Side-chain substitutions in a minibinder against a bacterial thioesterase domain-containing protein

A proline, the first of two in a loop just beyond a helix, was the landmark of this site on a bacterial thioesterase domain-containing protein. Around it lay valines, a strand with backbone groups available for hydrogen bonding, and a loop carrying a glutamate next to an arginine. A 94-residue minibinder faced this surface with its first two helices. Nothing here was measured in the laboratory: structures and binding effects alike were computed.

Target sequence: MMETNELNTGPHEVKLDSWISCAPFEKLVGIKIEMAENGRACLTMPFVYELAQGQGLAHGGAIVTLADTAVAIAIKSVVPPGNRFGTTSLSAKFLRPVKKGILTAKAEAVMVKERQVEGKTTVFDDENRPVMEFSAVFKLAGKGMSSTQK

Starting binder sequence: SMSEGDFMLYILMYFLKRIFKSKKPLTELQVKNAVRLAKIGLKKASKKSKKRLKNLVENVKNESDDPEDKKAKRKLKRTLKKIMRKHGVKVKDN

Modelled complex:
């Protein structure tokens, strides 16, 4: 019998391949983890057509996704597997438009307060020019059940 | 649920085990994060968590093969012991 095409709007149980790996949304947008260790991460994201905004530039939201994910991966390089955390605030400064190529995000995570991590990402174009300066605050929730895990 | 200080020391202990098990060179970011975790955690951690950290730091084996890295990791251990003493934890010298 033919399978029905019904939308599954959740809830979803996500099973990652490993602690440091791409979640479904990160796979969808084409993020690749190049390095994650010792509170640092390097991620790449090709500017594919589906990431374009209405004037043909890389969508600012896609670049923010890359930068935020880079901090999350940097945090996973320091925090034991199974701990939950999520972004509580972020800011992004767009420095240069992205018209083509592969974006590279380089992030660092620093423990600043109890259960709070400050993350910073610089995103570069394939000419190694900064296109975004990003900062975010993450909260560590510890182990247990959560619907907000990254 | 553990206290905020106990949670920070739990993270620190995991992080230190990986640092001292690793043959990769100790980085400045690793030192920065370890020191920050210790300072934040030791302010309000329970006696039990402080004792667990003491036992880890006193007993952890430095598995590095590189003499300069071994030296850097010994320095980190000494730095952590100084921070612990400032918060009333009795730790062995060297």
């Amino acid at each position: 019998m033919m399978e029905t095409n019904e939308l599954n709007t959740g809830p979803h149980e996500v099973k990652l391949d490993s602690w440091i790996s791409c979640a479904p949304f990160e796979k969808l947008v084409g993020i690749k983890i190049e390095m994650a260790e010792n509170g640092r991460a390097c991620l790449t994201m090709p500017f594919v057509y589906e990431l374009a905004q209405g004037q043909g530039l890389a969508h600012g939201g896609a670049i923010v996704t890359l930068a935020d994910t880079a901090v999350a991966i940097a945090i996973k390089s320091v925090v034991p597997p199974g701990n939950r955390f999520g972004t509580t605030s972020l800011s992004a400064k767009f420095l240069r438009p992205v018209k083509k190529g592969i974006l590279t995000a380089k992030a660092e995570a620093v423990m600043v307060k109890e259960r709070q991590v400050e993350g910073k990402t610089t995103v570069f174009d394939d000419e190694n020019r900064p296109v975004m300066e990003f900062s975010a605050v993450f909260k560590l929730a510890g182990k247990g059940m959560s619907s907000t895990q990254k | 649920s553990m206290s905020e200080g106990d949670f920070m020391l739990y993270i620190l202990m995991y992080f230190l085990k990986r640092i001292f098990k690793s043959k990769k060179p100790l980085t400045e970011l690793q030192v920065k994060n370890a020191v920050r975790l210790a300072k934040i955690g030791l302010k309000k951690a329970s006696k039990k968590s402080k004792k667990r950290l003491k036992n880890l730091v006193e007993n952890v084996k430095n598995e590095s093969d590189d003499p300069e890295d071994k030296k850097a990791k010994r320095k980190l251990k000494r730095t952590l012991k100084k921070i612990m003493r400032k918060h009333g934890v009795k730790v062995k010298d060297n």

Each design was made from the best one so far, called the incumbent, and compared with it. All substitutions were in the binder.

Design 1. F7→W, in the first helix, was predicted to be detrimental to binding relative to the starting design. The phenylalanine had rested against target R115, L140 and G142, a surface suited to a flat ring because glycine leaves room and the other two offer hydrocarbon. The tryptophan variant could not be placed reliably on the target, so its contacts were unknown. Its fused rings may have been too broad for the space. F7 stayed.

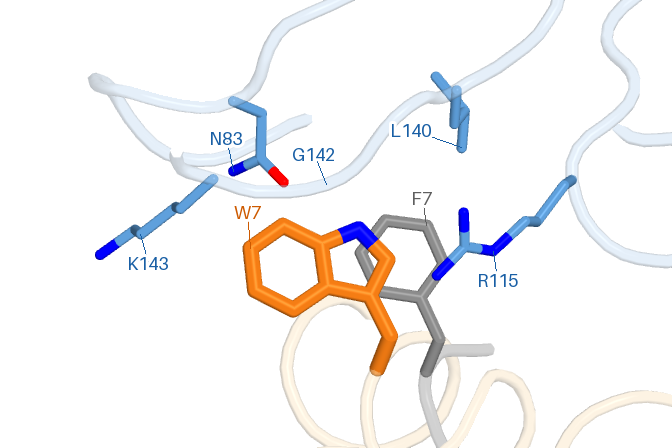
F7→W is shown with the old side chain in gray, the new one in orange, and target N83, R115, L140, G142 and K143 in blue. The close-ups each come from a single predicted structure, whose polar contacts are dashed; some don't hold up in repeat predictions, and the text doesn't count them.

Design 2. When L29→I was applied in the second helix, contact with the target was expected to weaken. The leucine had lain across target G39, R40 and E108, whereas the isoleucine design gave no dependable bound arrangement. The two side chains have the same size and similar hydrophobicity, but isoleucine branches nearer the backbone. Shape was therefore the likely difficulty, perhaps along with isoleucine's lower preference for helices. Leucine was retained.

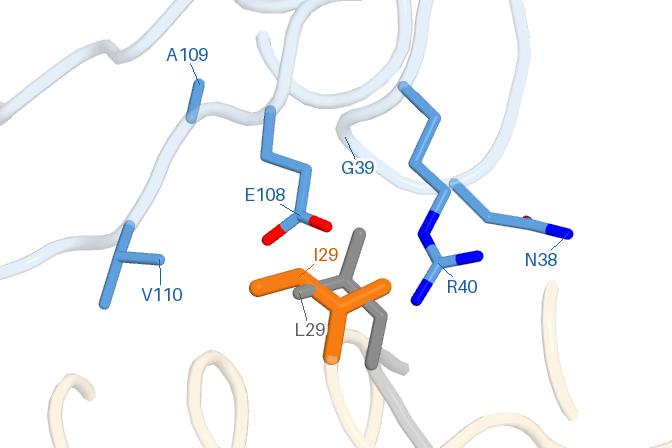
L29→I is shown beside target N38, G39, R40, E108, A109 and V110.

Design 3. With E4→I and F7→Y together in the first helix, predicted binding appeared essentially unaffected. Binder E4 had formed a salt bridge with target R115 while sitting close to the like charge of target E114. Isoleucine still touched both residues but gave up the attraction along with the repulsion. Tyrosine kept the phenylalanine's contacts and also reached target N83, forming a hydrogen bond. A gain may have offset a loss, or neither substitution may have mattered much. The pair was not carried forward.

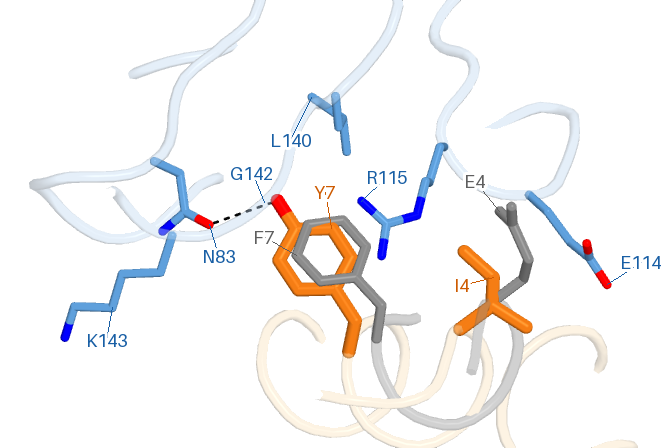
E4→I and F7→Y are shown among target N83, E114, R115, L140, G142 and K143.

Design 4. M8→K, also in the first helix, was computed to harm binding relative to the incumbent. The methionine had leaned on target E114. Lysine might seem a natural partner for that glutamate, but the variant yielded no trustworthy complex in which to look for a salt bridge. Methionine may have been serving as a flexible, nonpolar cover for the glutamate's carbon chain, in a spot where a charge would be costly to remove from water. M8 remained.

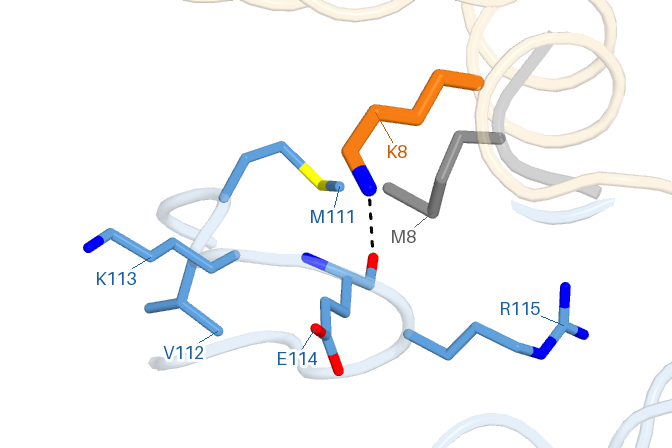
M8→K is shown next to the target stretch from M111 to R115.

Design 5. With K24→R applied in the loop between the two helices, binding was expected to persist about unchanged. The lysine had made a salt bridge with target E37, and arginine preserved it while adding some packing against the same residue. Either positive side chain seemed able to serve this glutamate, and arginine's broader tip brought no evident advantage. The incumbent kept K24.

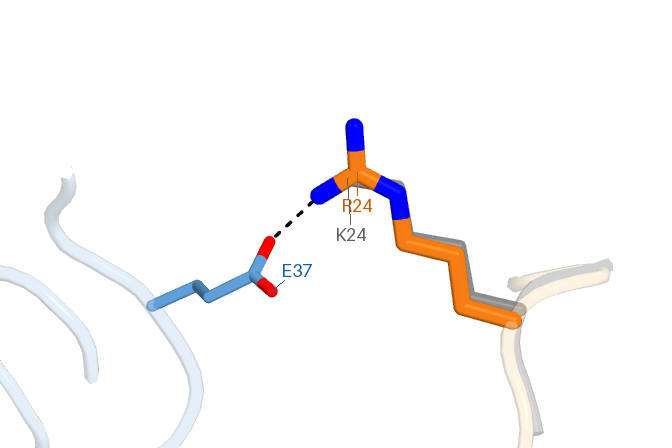
K24→R is shown with target E37.

Design 6. In the presence of Y14→L, in the first helix, modelled binding appeared diminished. The tyrosine had spread over target V78, V79, P80 and P81, where the helix runs into the proline loop. Aromatic faces pair well with proline rings, and leucine, although hydrophobic, is shorter and has no such face. That loss was a plausible cause, but the variant's position on the target was too uncertain to confirm it. Y14 was kept.

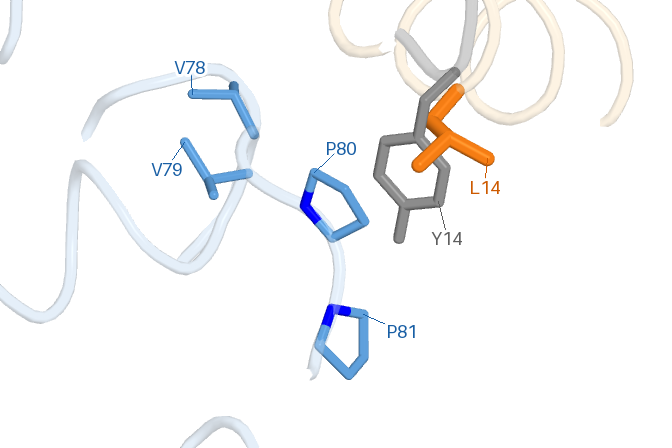
Y14→L is shown against target V78, V79, P80 and P81.

Design 7. F15→I, one residue further along, was predicted to be highly beneficial for binding. Both side chains touched target V78. Elsewhere, binder N33 gained packing against target M111, and binder Y14 lost its contact with target P81. These shifts suggested that the smaller side chain let the helices settle differently while still meeting the valine with a nonpolar surface, though they hardly accounted for so large an effect. This design became the incumbent.

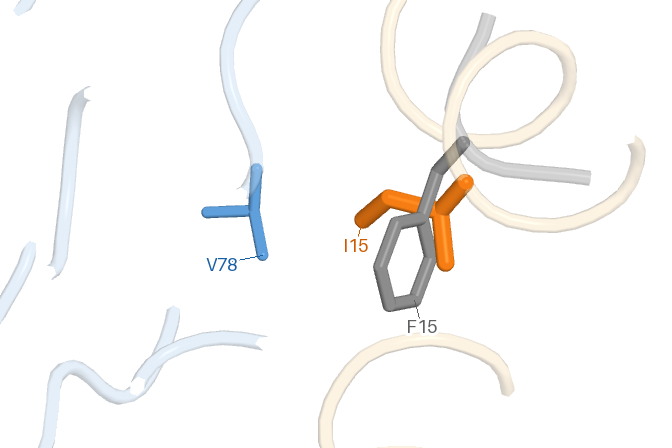
F15→I is shown beside target V78.

Design 8. When E4→D was applied near the start of the first helix, binding was expected to strengthen greatly. Aspartate kept the glutamate's relationships: packing against target E114 and R115, the salt bridge to R115, and the nearby like charge of E114. The new feature was a backbone hydrogen bond between binder M2 and target R115. Being one carbon shorter, aspartate may have drawn the binder's amino terminus closer to the arginine. D4 joined I15 in the new incumbent.

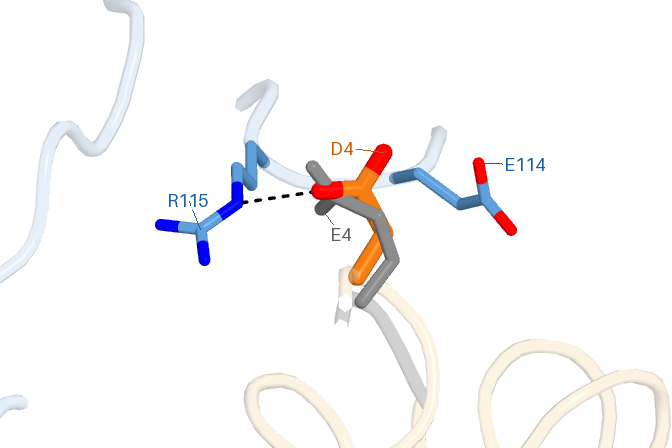
E4→D is shown with target E114 and R115.

Design 9. With I11→F in the middle of the first helix, predicted binding appeared sharply diminished. The isoleucine had sat against target P80, as did the binder's Y10 and Y14, and no reliable binding geometry emerged for its replacement. Although rings often suit proline, this position probably lacked room for one, and a bulkier side chain could have pushed the whole helix away. I11 was retained.

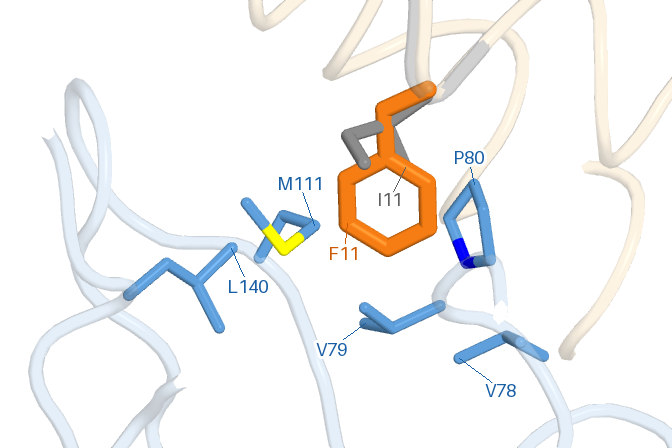
I11→F is shown among target V78, V79, P80, M111 and L140.

Design 10. R36→K, in the second helix, was predicted to be roughly neutral for binding. In the incumbent the arginine lay against target V110, and lysine did the same. Since a valine side chain offers nothing to a charge, the contact presumably relied on the hydrocarbon stem that arginine and lysine share. The substitution was not adopted.

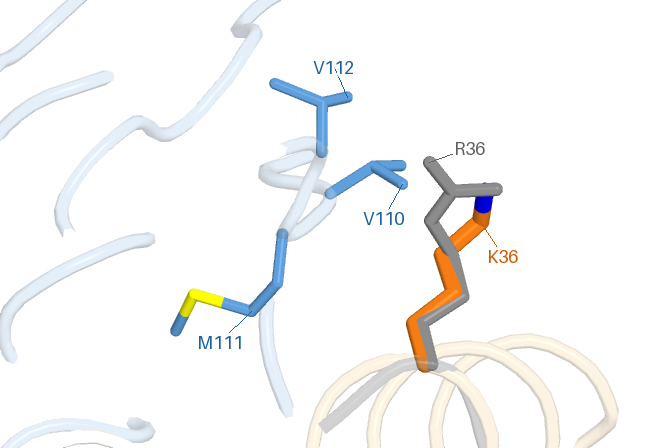
R36→K is shown alongside target V110, M111 and V112.

Design 11. Once L29→F was applied in the second helix, binding was expected to weaken severely. Phenylalanine kept the leucine's contacts with target G39, R40 and E108 and extended to N38 and V110. Meanwhile binder K32 lost touch with target V110, and binder R36 came against target M111. Touching more residues thus did not mean fitting better, and the ring may have displaced its neighbours. Together with design 2, this pointed to a space matched to leucine's shape. L29 stayed.

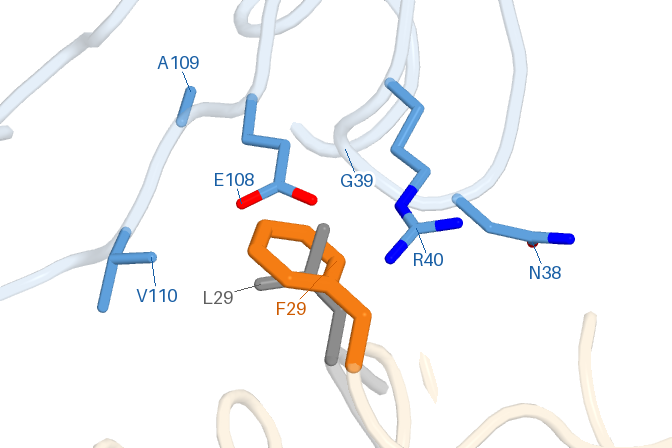
L29→F is shown with target N38, G39, R40, E108, A109 and V110.

Design 12. In the presence of I15→T, in the first helix, computed binding appeared reduced. Isoleucine had nestled against target V78, while threonine only grazed it. Threonine branches in the same way but is shorter and carries a hydroxyl, a poor match for valine. Taken with design 7, this suggested that position 15 preferred a nonpolar side chain of intermediate size. I15 was kept.

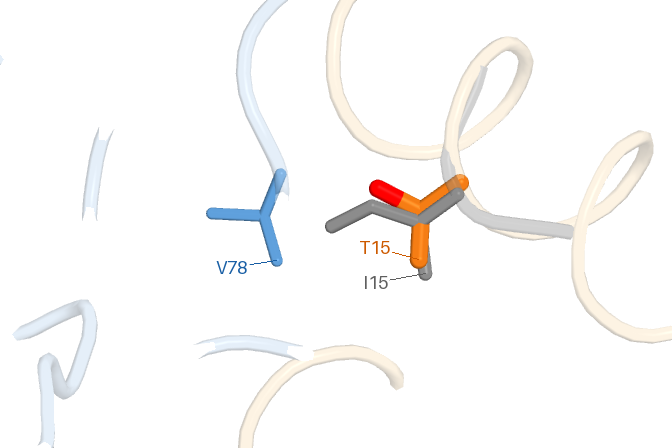
I15→T is shown next to target V78.

Design 13. N33→I, in the second helix, was predicted to be strongly detrimental to binding relative to the incumbent. The asparagine had hydrogen-bonded to the backbone of target A109 and M111 and also rested against M111. Its amide can both donate and accept hydrogen bonds, which suits the edge of a strand. Isoleucine's side chain can do neither, and the variant found no convincing placement. Leaving those backbone groups without a partner was the likely cost. N33 remained.

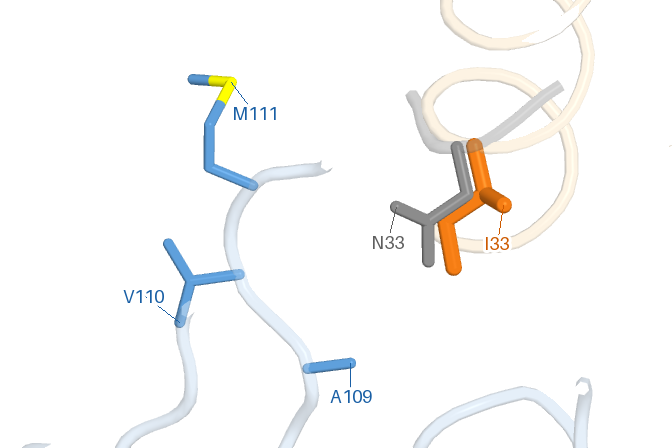
N33→I is shown beside target A109, V110 and M111.

Design 14. When F7→Y in the first helix and R36→M in the second were applied together, binding was expected to strengthen. As in design 3, tyrosine held the ring's place against target R115, L140 and G142 and added packing and a hydrogen bond with N83. Methionine gave up the arginine's contact with target V110 and only brushed M111 and V112. The hydrogen bond was an appealing explanation, but neither substitution was ever tested alone, so the credit could not be assigned. Both were carried forward.

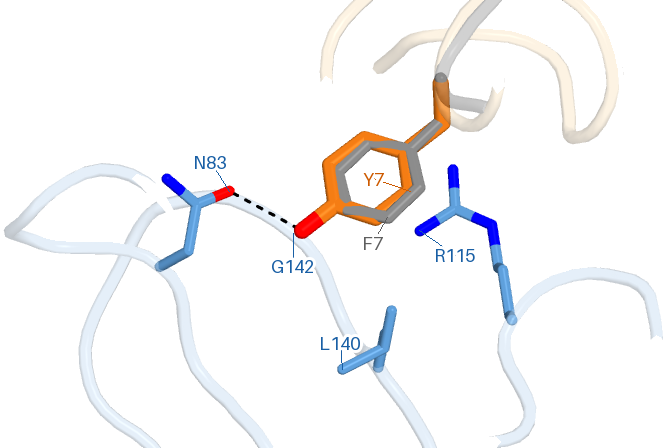
F7→Y is shown with target N83, R115, L140 and G142.

Design 15. With I11→K in the first helix, modelled binding appeared greatly diminished. The isoleucine had covered target P80, while the lysine variant could not be positioned with any certainty. A charged amine would probably have found little compensation on this nonpolar surface. Along with design 9, the result suggested that position 11 needed a side chain both compact and hydrophobic. The incumbent stood.

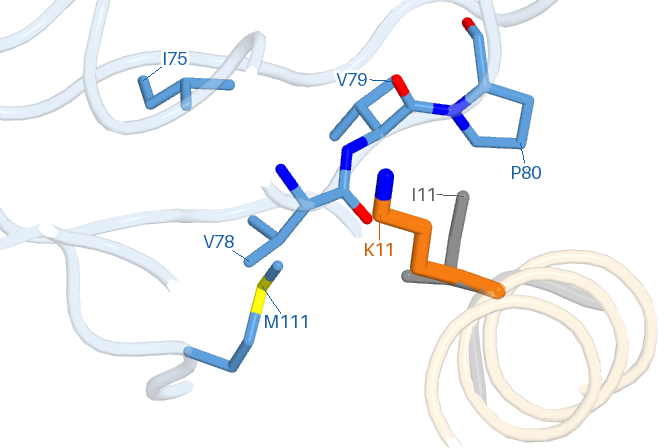
I11→K is shown laid onto the earlier design's pose, near target I75, V78, V79, P80 and M111.

The best overall was design 14, which carried E4→D, F7→Y, F15→I and R36→M. It was predicted to bind far better than the starting design, and its interface was modelled with confidence.

Final binder sequence: SMSDGDYMLYILMYILKRIFKSKKPLTELQVKNAVMLAKIGLKKASKKSKKRLKNLVENVKNESDDPEDKKAKRKLKRTLKKIMRKHGVKVKDN

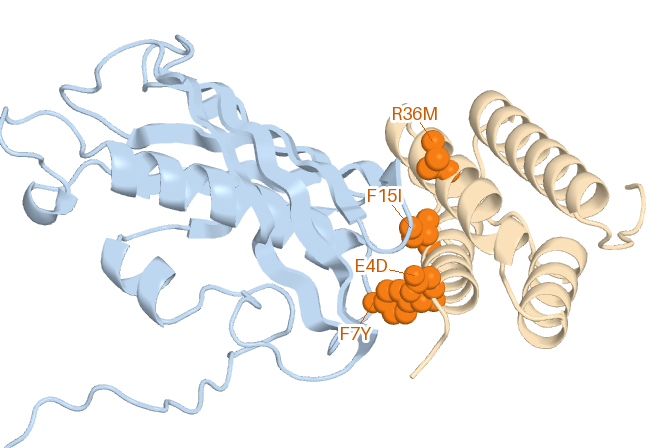
The final complex is shown with the target in pale blue, the binder in pale orange, and the side chains that differ from the start as orange spheres.

Along the binder's first helix, the predictions favored a closely fitted cover for target V78 to P80: isoleucines at positions 11 and 15 and an aromatic tyrosine at 14. Nearer the amino terminus they favored a short acid at position 4 facing target R115, methionine over lysine at 8, and a single aromatic ring at 7. In the final model, binder Y7 and Y10 both hydrogen-bonded to target N83, although Y10 was never varied.

Along the second helix, the predictions favored leucine at position 29 and asparagine at 33, whose amide met the backbone of the target's strand. Position 36 was more permissive, and loop position 24 accepted either lysine or arginine opposite target E37. The changes to avoid were larger ring systems at 7, 11, 15 and 29, lysine at 8 or 11, loss of the ring at 14, a small polar residue at 15, and isoleucine at 29 or 33. The largest predicted gains came from keeping a position's character, nonpolar or acidic, in a somewhat smaller side chain.